# Shaping a minibinder for holo-[acyl-carrier-protein] synthase

The starting design is a 70-residue minibinder with three helices, set against holo-[acyl-carrier-protein] synthase from Fretibacterium. Every structure and outcome here is an in silico prediction, and none has been measured.

Target sequence: MIAGIGIDLCRVSRMQRAVGSLRFVERVFRAEEIAYAESKGNERARAASYASAFAAREAFCKASGVPLARVALASGFCLLRKGGVPEIKLSPEIEALFLPGLPRRLWVSLTHDGDYAAAVVVIERL

Starting binder: GVDPEEFSVLLKAMLKVMKLLVKHGVPVERVIEAFERSVDSDDSDSEEEKEIKKRVVKTLKKQAKKAKKS

Predicted structure:
């Protein structure tokens, strides 16, 4: 059963400008996300990677009902790329906020078109 | 009041997301609801950005209704 769906679209060009600030990057993204983005060979590809990670955060918050402020304060969200496949890693604290004690499956899908990076998060209740 | 070029780019991006979700078995109606919630809950958007997104979602709803007639 689908318990929640979240969608967010992040403008790559806006993110490209924002990630020019080291302070912004270090406040918003986890080290793993930064390492992945900085592995890209050009500025637009790096910005698209950051935009996808930002959109994934927003999509997760919309799908789960967890406020973005709690995710940022908890430091418990990371978009991983295992062999190019996106995966959301959550701290136990964040997992407890949206469905304590019940098994669930969290899906994330990323797509990119034009100047938009889009993220979709689906929460299934098992 | 909506920039036609920005509308077209956003519409194309949202259609790609819709196709992805439908491919994974998500009913079109639930995808539309998720887009609507996304527009309403994004506090960082300017009024112009919100208006463009609302217009794209409305267009997607019209296209979804026409597709069901065929």
């Amino acid at each position: 059963m689908i318990a929640g769906i979240g969608i967010d679209l992040c403008r790559v060009s806006r993110m490209q400008r924002a990630v020019g600030s080291l302070r912004f990057v270090e406040r918003v993204f986890r080290a793993e996300e930064i390492a992945y983005a900085e592995s890209k060979g050009n500025e637009r590809a790096r910005a698209a990677s950051y935009a996808s990670a930002f959109a994934a955060r927003e999509a997760f918050c919309k799908a789960s009902g967890v406020p973005l402020a709690r995710v940022a304060l908890a430091s418990g969200f990371c978009l991983l790329r295992k062999g190019g496949v996106p995966e959301i890693k959550l701290s136990p604290e964040i997992e407890a906020l949206f469905l304590p004690g019940l098994p669930r499956r969290l899906w994330v899908s990323l797509t990119h078109d034009g100047d938009y990076a889009a993220a979709v998060v689906v929460i299934e209740r098992l | 009041g909506v920039d036609p070029e920005e509308f077209s780019v956003l519409l194309k991006a949202m259609l790609k997301v819709m196709k992805l979700l439908v491919k994974h078995g998500v009913p079109v109606e639930r995808v539309i609801e998720a887009f609507e919630r996304s527009v309403d809950s994004d506090d960082s958007d300017s009024e112009e950005e919100k208006e463009i997104k609302k217009r794209v979602v409305k267009t997607l709803k019209k296209q979804a209704k026409k597709a069901k007639k065929s």

The binder's first two helices lie across the target's strands, covering a largely nonpolar surface that includes target I5, I7, L9, Y116 and V120. Binder E6 forms a salt bridge with target R11, and binder E49, on the third helix, forms one with target R14.

Each variant is compared with the parent sequence, meaning the best design so far. Residues belong to the binder unless marked as the target's.

## 1. V17→W

V17, on the first helix, rests against target I7 and V120. What happens with tryptophan in its place?

The replacement is predicted to impair binding, and the starting design remains the parent. The variant has no reliable modelled pose, so its contacts cannot be read. A plausible explanation is that the indole ring needs more room than the space between helix and strands offers.

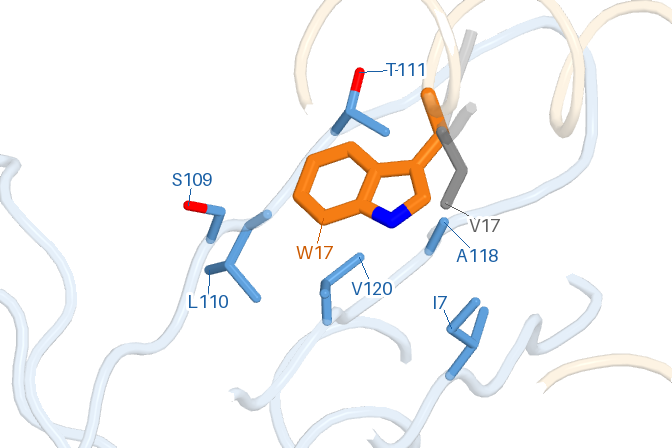
V17→W laid onto the parent's pose, with the old side chain gray, the new one orange and target residues, including I7 and V120, blue. Dashes in these pictures mark polar contacts in a single prediction; the description keeps to bonds found in a majority of the models.

## 2. A13→I

A13, a turn earlier on the same helix, only grazes target L9, D113 and Y116. How does isoleucine fare here?

Predicted affinity increases greatly, and this variant becomes the parent sequence. I13 packs against all of those residues and reaches target T111, H112 and A118 as well. Nearby, K16 gains a salt bridge with target D113. The branched hydrocarbon probably fills a hollow that alanine leaves open, burying nonpolar surface on both partners.

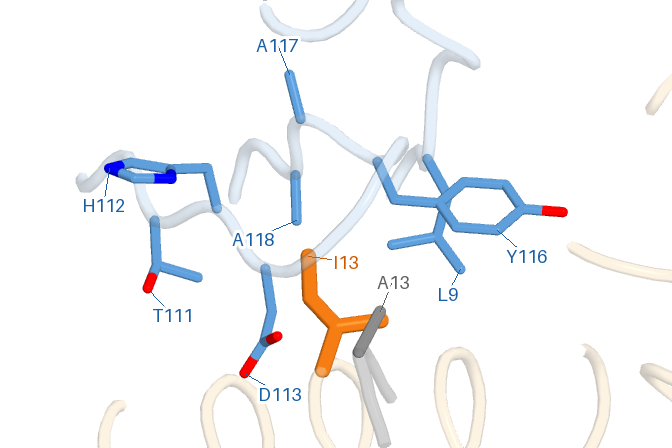
A13→I among target residues including L9, T111, H112, D113, Y116 and A118.

## 3. V9→S

V9, also on the first helix, leans on the ring of target Y116. What does a small polar side chain do instead?

Predicted binding is essentially unchanged, so the parent stays. S9 hydrogen-bonds to target D113, while I13 loses touch with target T111 and A118. The new polar contact may roughly offset the lost packing.

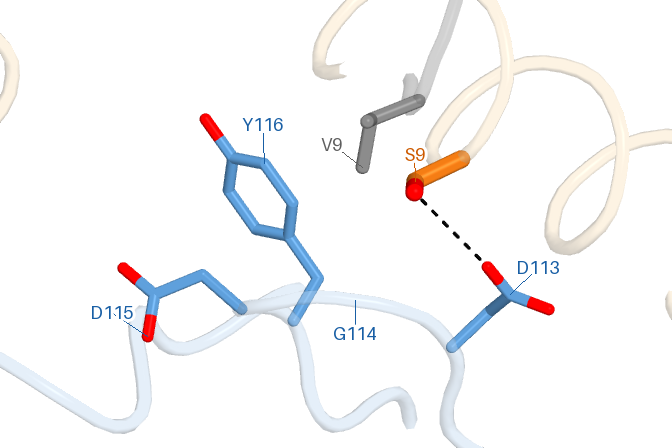
V9→S beside target D113, G114, D115 and Y116.

## 4. E6→A/K16→L/F35→D

In the parent, E6 pairs with target R11 and hydrogen-bonds to target Y116. K16 pairs with target D113 and bonds to the backbone of target H112. F35, on the second helix, packs against target I7. What follows from replacing all three?

The result is a large predicted loss, with no dependable pose, and the variant is dropped. It removes salt-bridge partners and puts a carboxylate where a ring met nonpolar surface. Either could be costly, but the replacements cannot be judged separately.

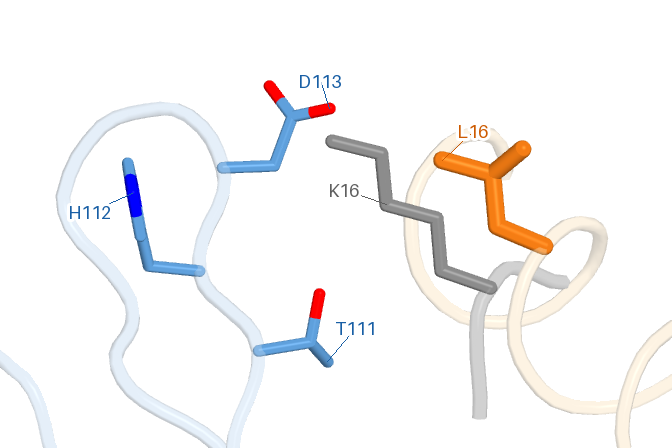
K16→L laid onto the parent's pose, near target T111, H112 and D113.

## 5. I13→W

I13 sits among target L9, T111, H112, D113, Y116 and A118. How does this site respond to a bigger, aromatic residue?

Tryptophan is predicted to destabilize the complex severely, and isoleucine stays. W13 keeps target L9, T111 and A118 and reaches target I7, but gives up target H112, D113 and Y116. Its neighbors also lose contacts: V9 with target Y116, K16 with the target H112 backbone, and V17 with target I7. The ring seems too bulky to fit without unsettling the helix's seating.

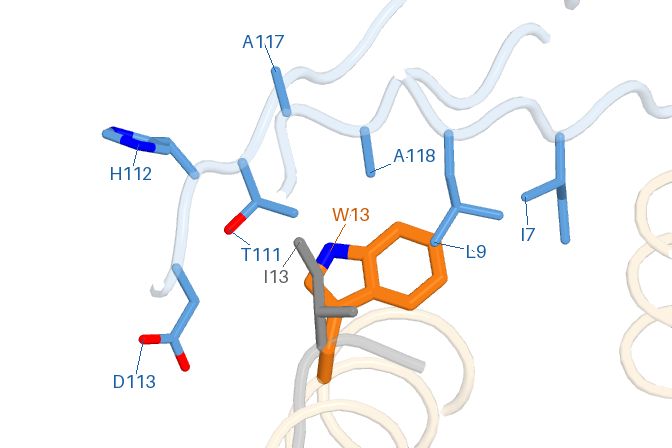
I13→W with target residues including I7, L9, T111 and A118.

## 6. I13→Q

Glutamine is much closer in size to the isoleucine lodged against target L9 and A118, but it is polar. What does that difference do?

Predicted affinity decreases sharply, leaving the parent in place. No trustworthy pose emerges. An amide would probably be buried here without good hydrogen-bond partners, which suggests that the site needs nonpolar character as well as suitable size.

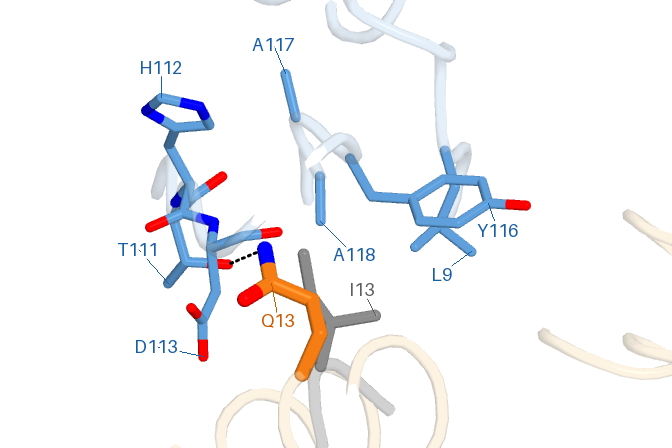
I13→Q near target residues including L9, T111, Y116 and A118.

## 7. I13→L/F35→W/S41→T

Here I13, in the same hollow, becomes its isomer leucine. On the second helix, F35 lies against target I7, and S41 just brushes target K62. How do these three conservative replacements fare together?

They give a predicted loss and are not kept. L13 touches the same residues as isoleucine, W35 adds target L9, and T41 remains marginal. However, E6 and V9 stop packing on target Y116, and L20 leaves target T111. Altered shapes may shift the helices, though no single replacement can be blamed.

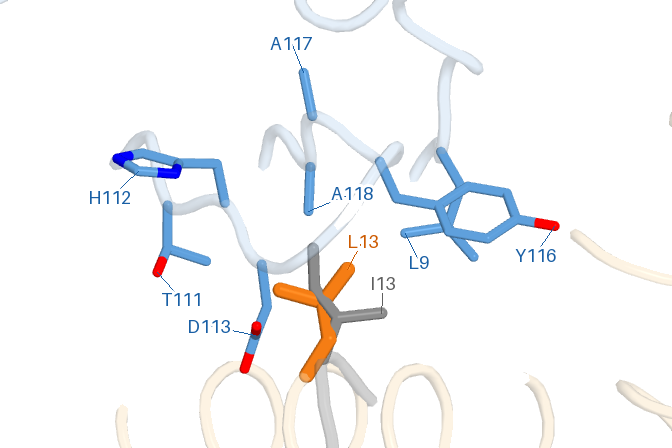
I13→L among target residues including L9, T111, D113, Y116 and A118.

## 8. E6→V

E6, early in the first helix, makes a salt bridge with target R11 and both bonds to and packs on target Y116. What is the effect of a short nonpolar side chain?

Predicted affinity holds about level, and the parent is retained. V6 packs against target L9 and Y116, but the binder adopts a different pose. The salt bridge therefore looks dispensable in that arrangement, which says less about its value in the parent's.

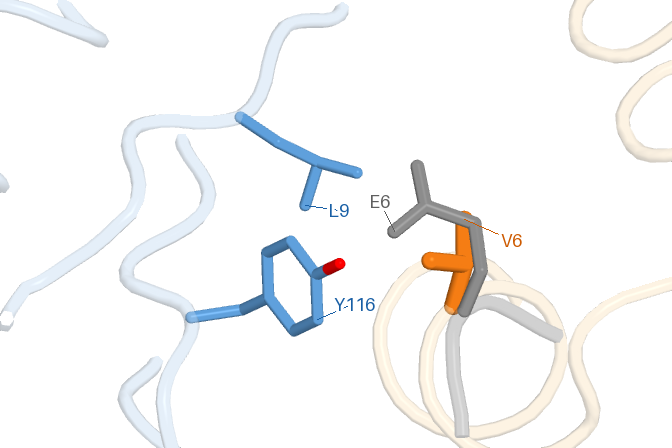
E6→V near target L9 and Y116, with the old binder laid onto the new pose.

## 9. D45→E

D45, in the loop before the third helix, makes only glancing contact with target R14. What comes of lengthening it while keeping its charge?

The replacement is predicted to impair binding and is set aside. E45 finds no lasting partner on the target. So little contact is involved that the interface does not explain the loss.

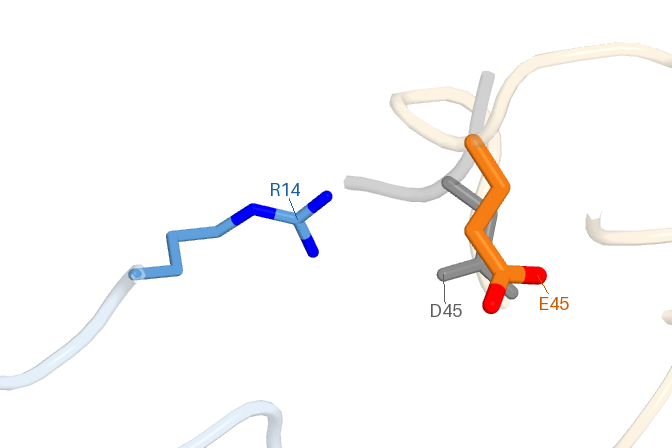
D45→E near target R14.

## 10. R30→L

R30, on the second helix, packs against target I2 and I5. How does leucine compare?

There is no appreciable change in predicted binding, so R30 stays. L30 keeps target I5 but loses target I2, and L21 also slips off target I5. Leucine may supply enough of the nonpolar contact that arginine's long stem provides.

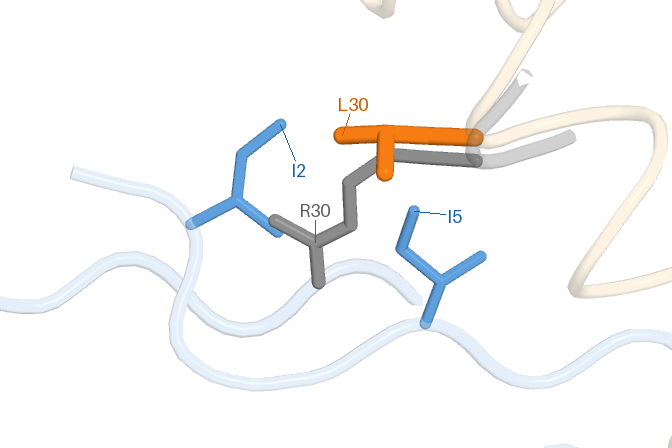
R30→L beside target I2 and I5.

## 11. V9→L/R30→D/K53→E

V9 contacts target Y116, R30 covers target I2 and I5, and K53, on the third helix, lightly touches target L9 and Y116. What happens when the valine grows and both basic residues turn acidic?

The combination is predicted to destabilize the complex, and the parent stands. In a changed pose, the new leucine packs on target L9, T111, Y116 and A118, while D30 hardly reaches target I2 and E53 only skims target I7. Lost packing at position 30 may contribute, but the new pose and simultaneous replacements obscure the cause.

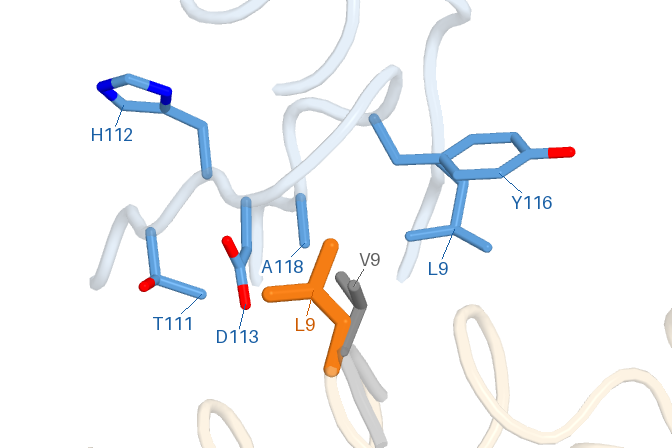
V9→L near target L9, T111, Y116 and A118, with the old binder laid onto the new pose.

## 12. L10→N/V26→I/S38→E

L10, on the first helix, rests on target Y116, and V26, in the following loop, on target I2 and I5. S38, on the second helix, hydrogen-bonds to target K62 and the backbone of target I7. Where do these replacements lead?

Predicted affinity decreases, and none is carried forward. N10 hydrogen-bonds to target Y116, but E6 loses its hold on that residue, and I26 barely meets target I5 and V122. E38 trades serine's hydrogen bonds for one to the target L9 backbone and brings its negative charge close to target D8. Repulsion is a possible cause, as is looser packing near the loop.

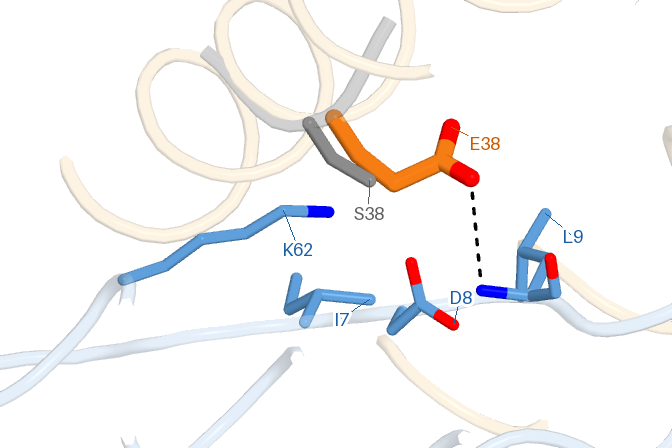
S38→E beside target I7, D8, L9 and K62.

## 13. K12→R

In the parent, K12 on the first helix scarcely touches target D113. What changes with arginine?

Predicted binding stays about the same, and the parent is unchanged. R12 forms a salt bridge with target D113, but V9 moves from target Y116 to target D113, and I13 loses target T111 and H112. The charge pair may merely compensate for that packing.

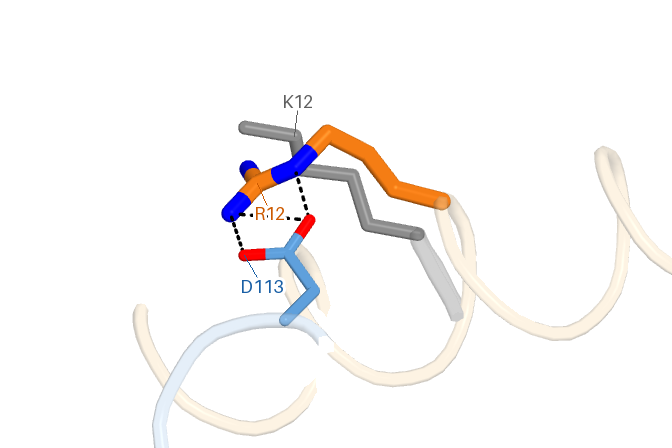
K12→R beside target D113.

## 14. L10→I/K12→R/H24→M

L10 lies on target Y116 and K12 grazes target D113. H24, late in the first helix, packs against target W107 and V122 and hydrogen-bonds to target E124. How does this trio fare?

It is predicted to improve binding, and all three replacements enter the parent sequence. I10 adds contact with target L9, and R12 again bridges to target D113. M24 gives up the hydrogen bond but keeps target W107 and V122, a nonpolar pair that may suit its flexible side chain. Because K12→R alone makes little difference, the gain probably involves I10, M24 or the combination.

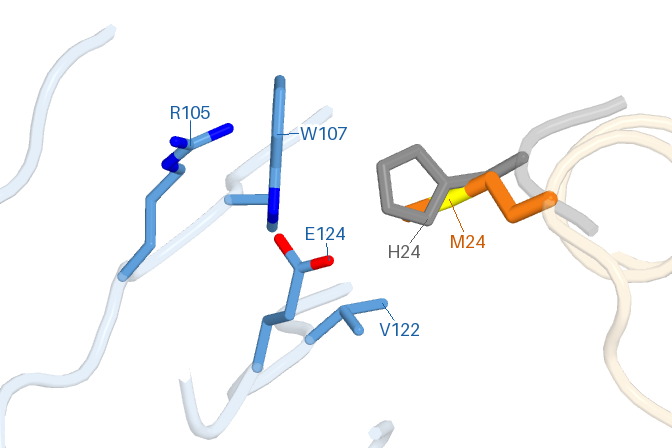
H24→M near target R105, W107, V122 and E124.

## 15. V17→S

V17 still packs against target I7 and V120 in the new parent. What does shrinking it to serine do?

The variant shows neither a clear predicted gain nor a loss, so valine stays. S17 only brushes those residues, and R30 and A34 also shed contacts, while V26 gains target I2. Taken with the tryptophan variant, this suggests that position 17 tolerates a smaller residue more readily than a much larger one.

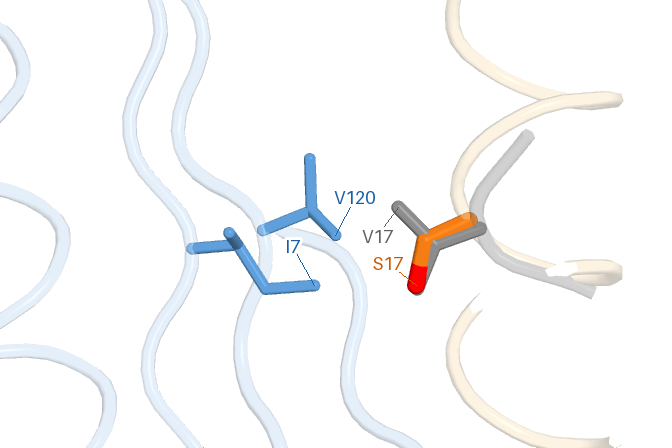
V17→S beside target I7 and V120.

## 16. K68→A

K68, near the end of the third helix, has no persistent contact with the target. Does alanine make a difference?

Predicted affinity is much the same, and the parent is kept. A68 makes no steady contact either, as expected for a position away from the interface.

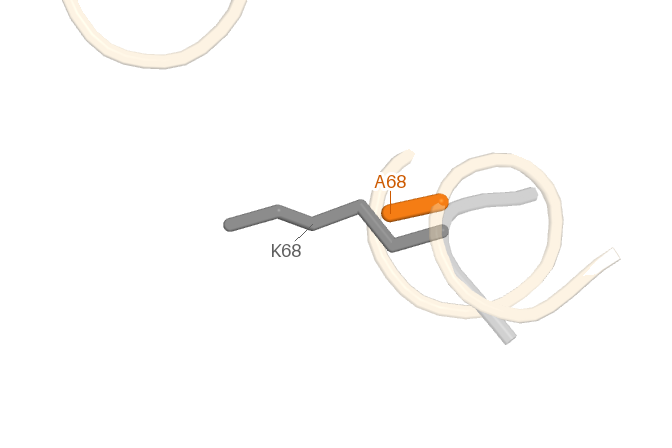
K68→A, with no target residue close enough to be drawn.

## The best design

The best design is variant 14, carrying L10→I/K12→R/A13→I/H24→M. Its modelled interface is confident, and it shows a large predicted gain over the start.

Final binder: GVDPEEFSVILRIMLKVMKLLVKMGVPVERVIEAFERSVDSDDSDSEEEKEIKKRVVKTLKKQAKKAKKS

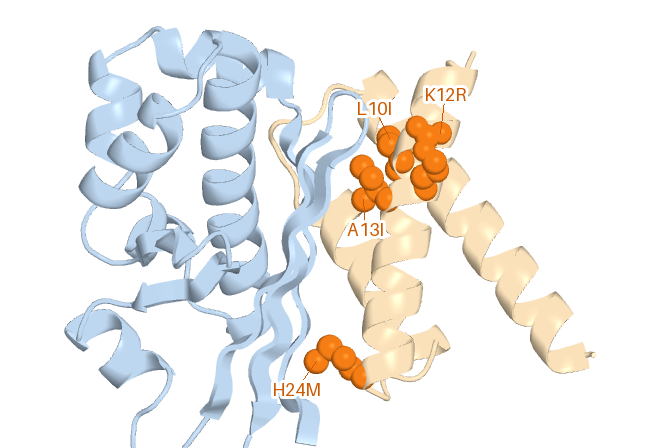
The whole final complex, with the target pale blue, the binder pale orange and side chains that differ from the start as orange spheres.

## What this target wants

The predictions favor a first helix that lays medium-sized nonpolar side chains along the target's strands. Position 13 is the clearest case: isoleucine beside target L9 and D113 does far better than alanine, tryptophan or glutamine. The best design continues that stripe with I10 on target L9 and Y116, V17 and L21 on target V120, and M24 on target W107 and V122. From the second helix, R30, A34 and F35 cover target I5 and I7, while the small S38 bonds to the target's backbone.

Complementary charges border this core, with E6 at target R11, R12 at target D113, and E49 at target R11 and R14. Yet adding the R12 bridge or removing the E6 bridge alone barely changes predicted binding, and positions 9, 17 and 30 each accept a different kind of side chain.

The predictions disfavor tryptophan at 13 or 17, glutamine at 13 and glutamate at 45. Acidic residues at 30, 35 and 38 also deserve caution, although they appear only in combined variants.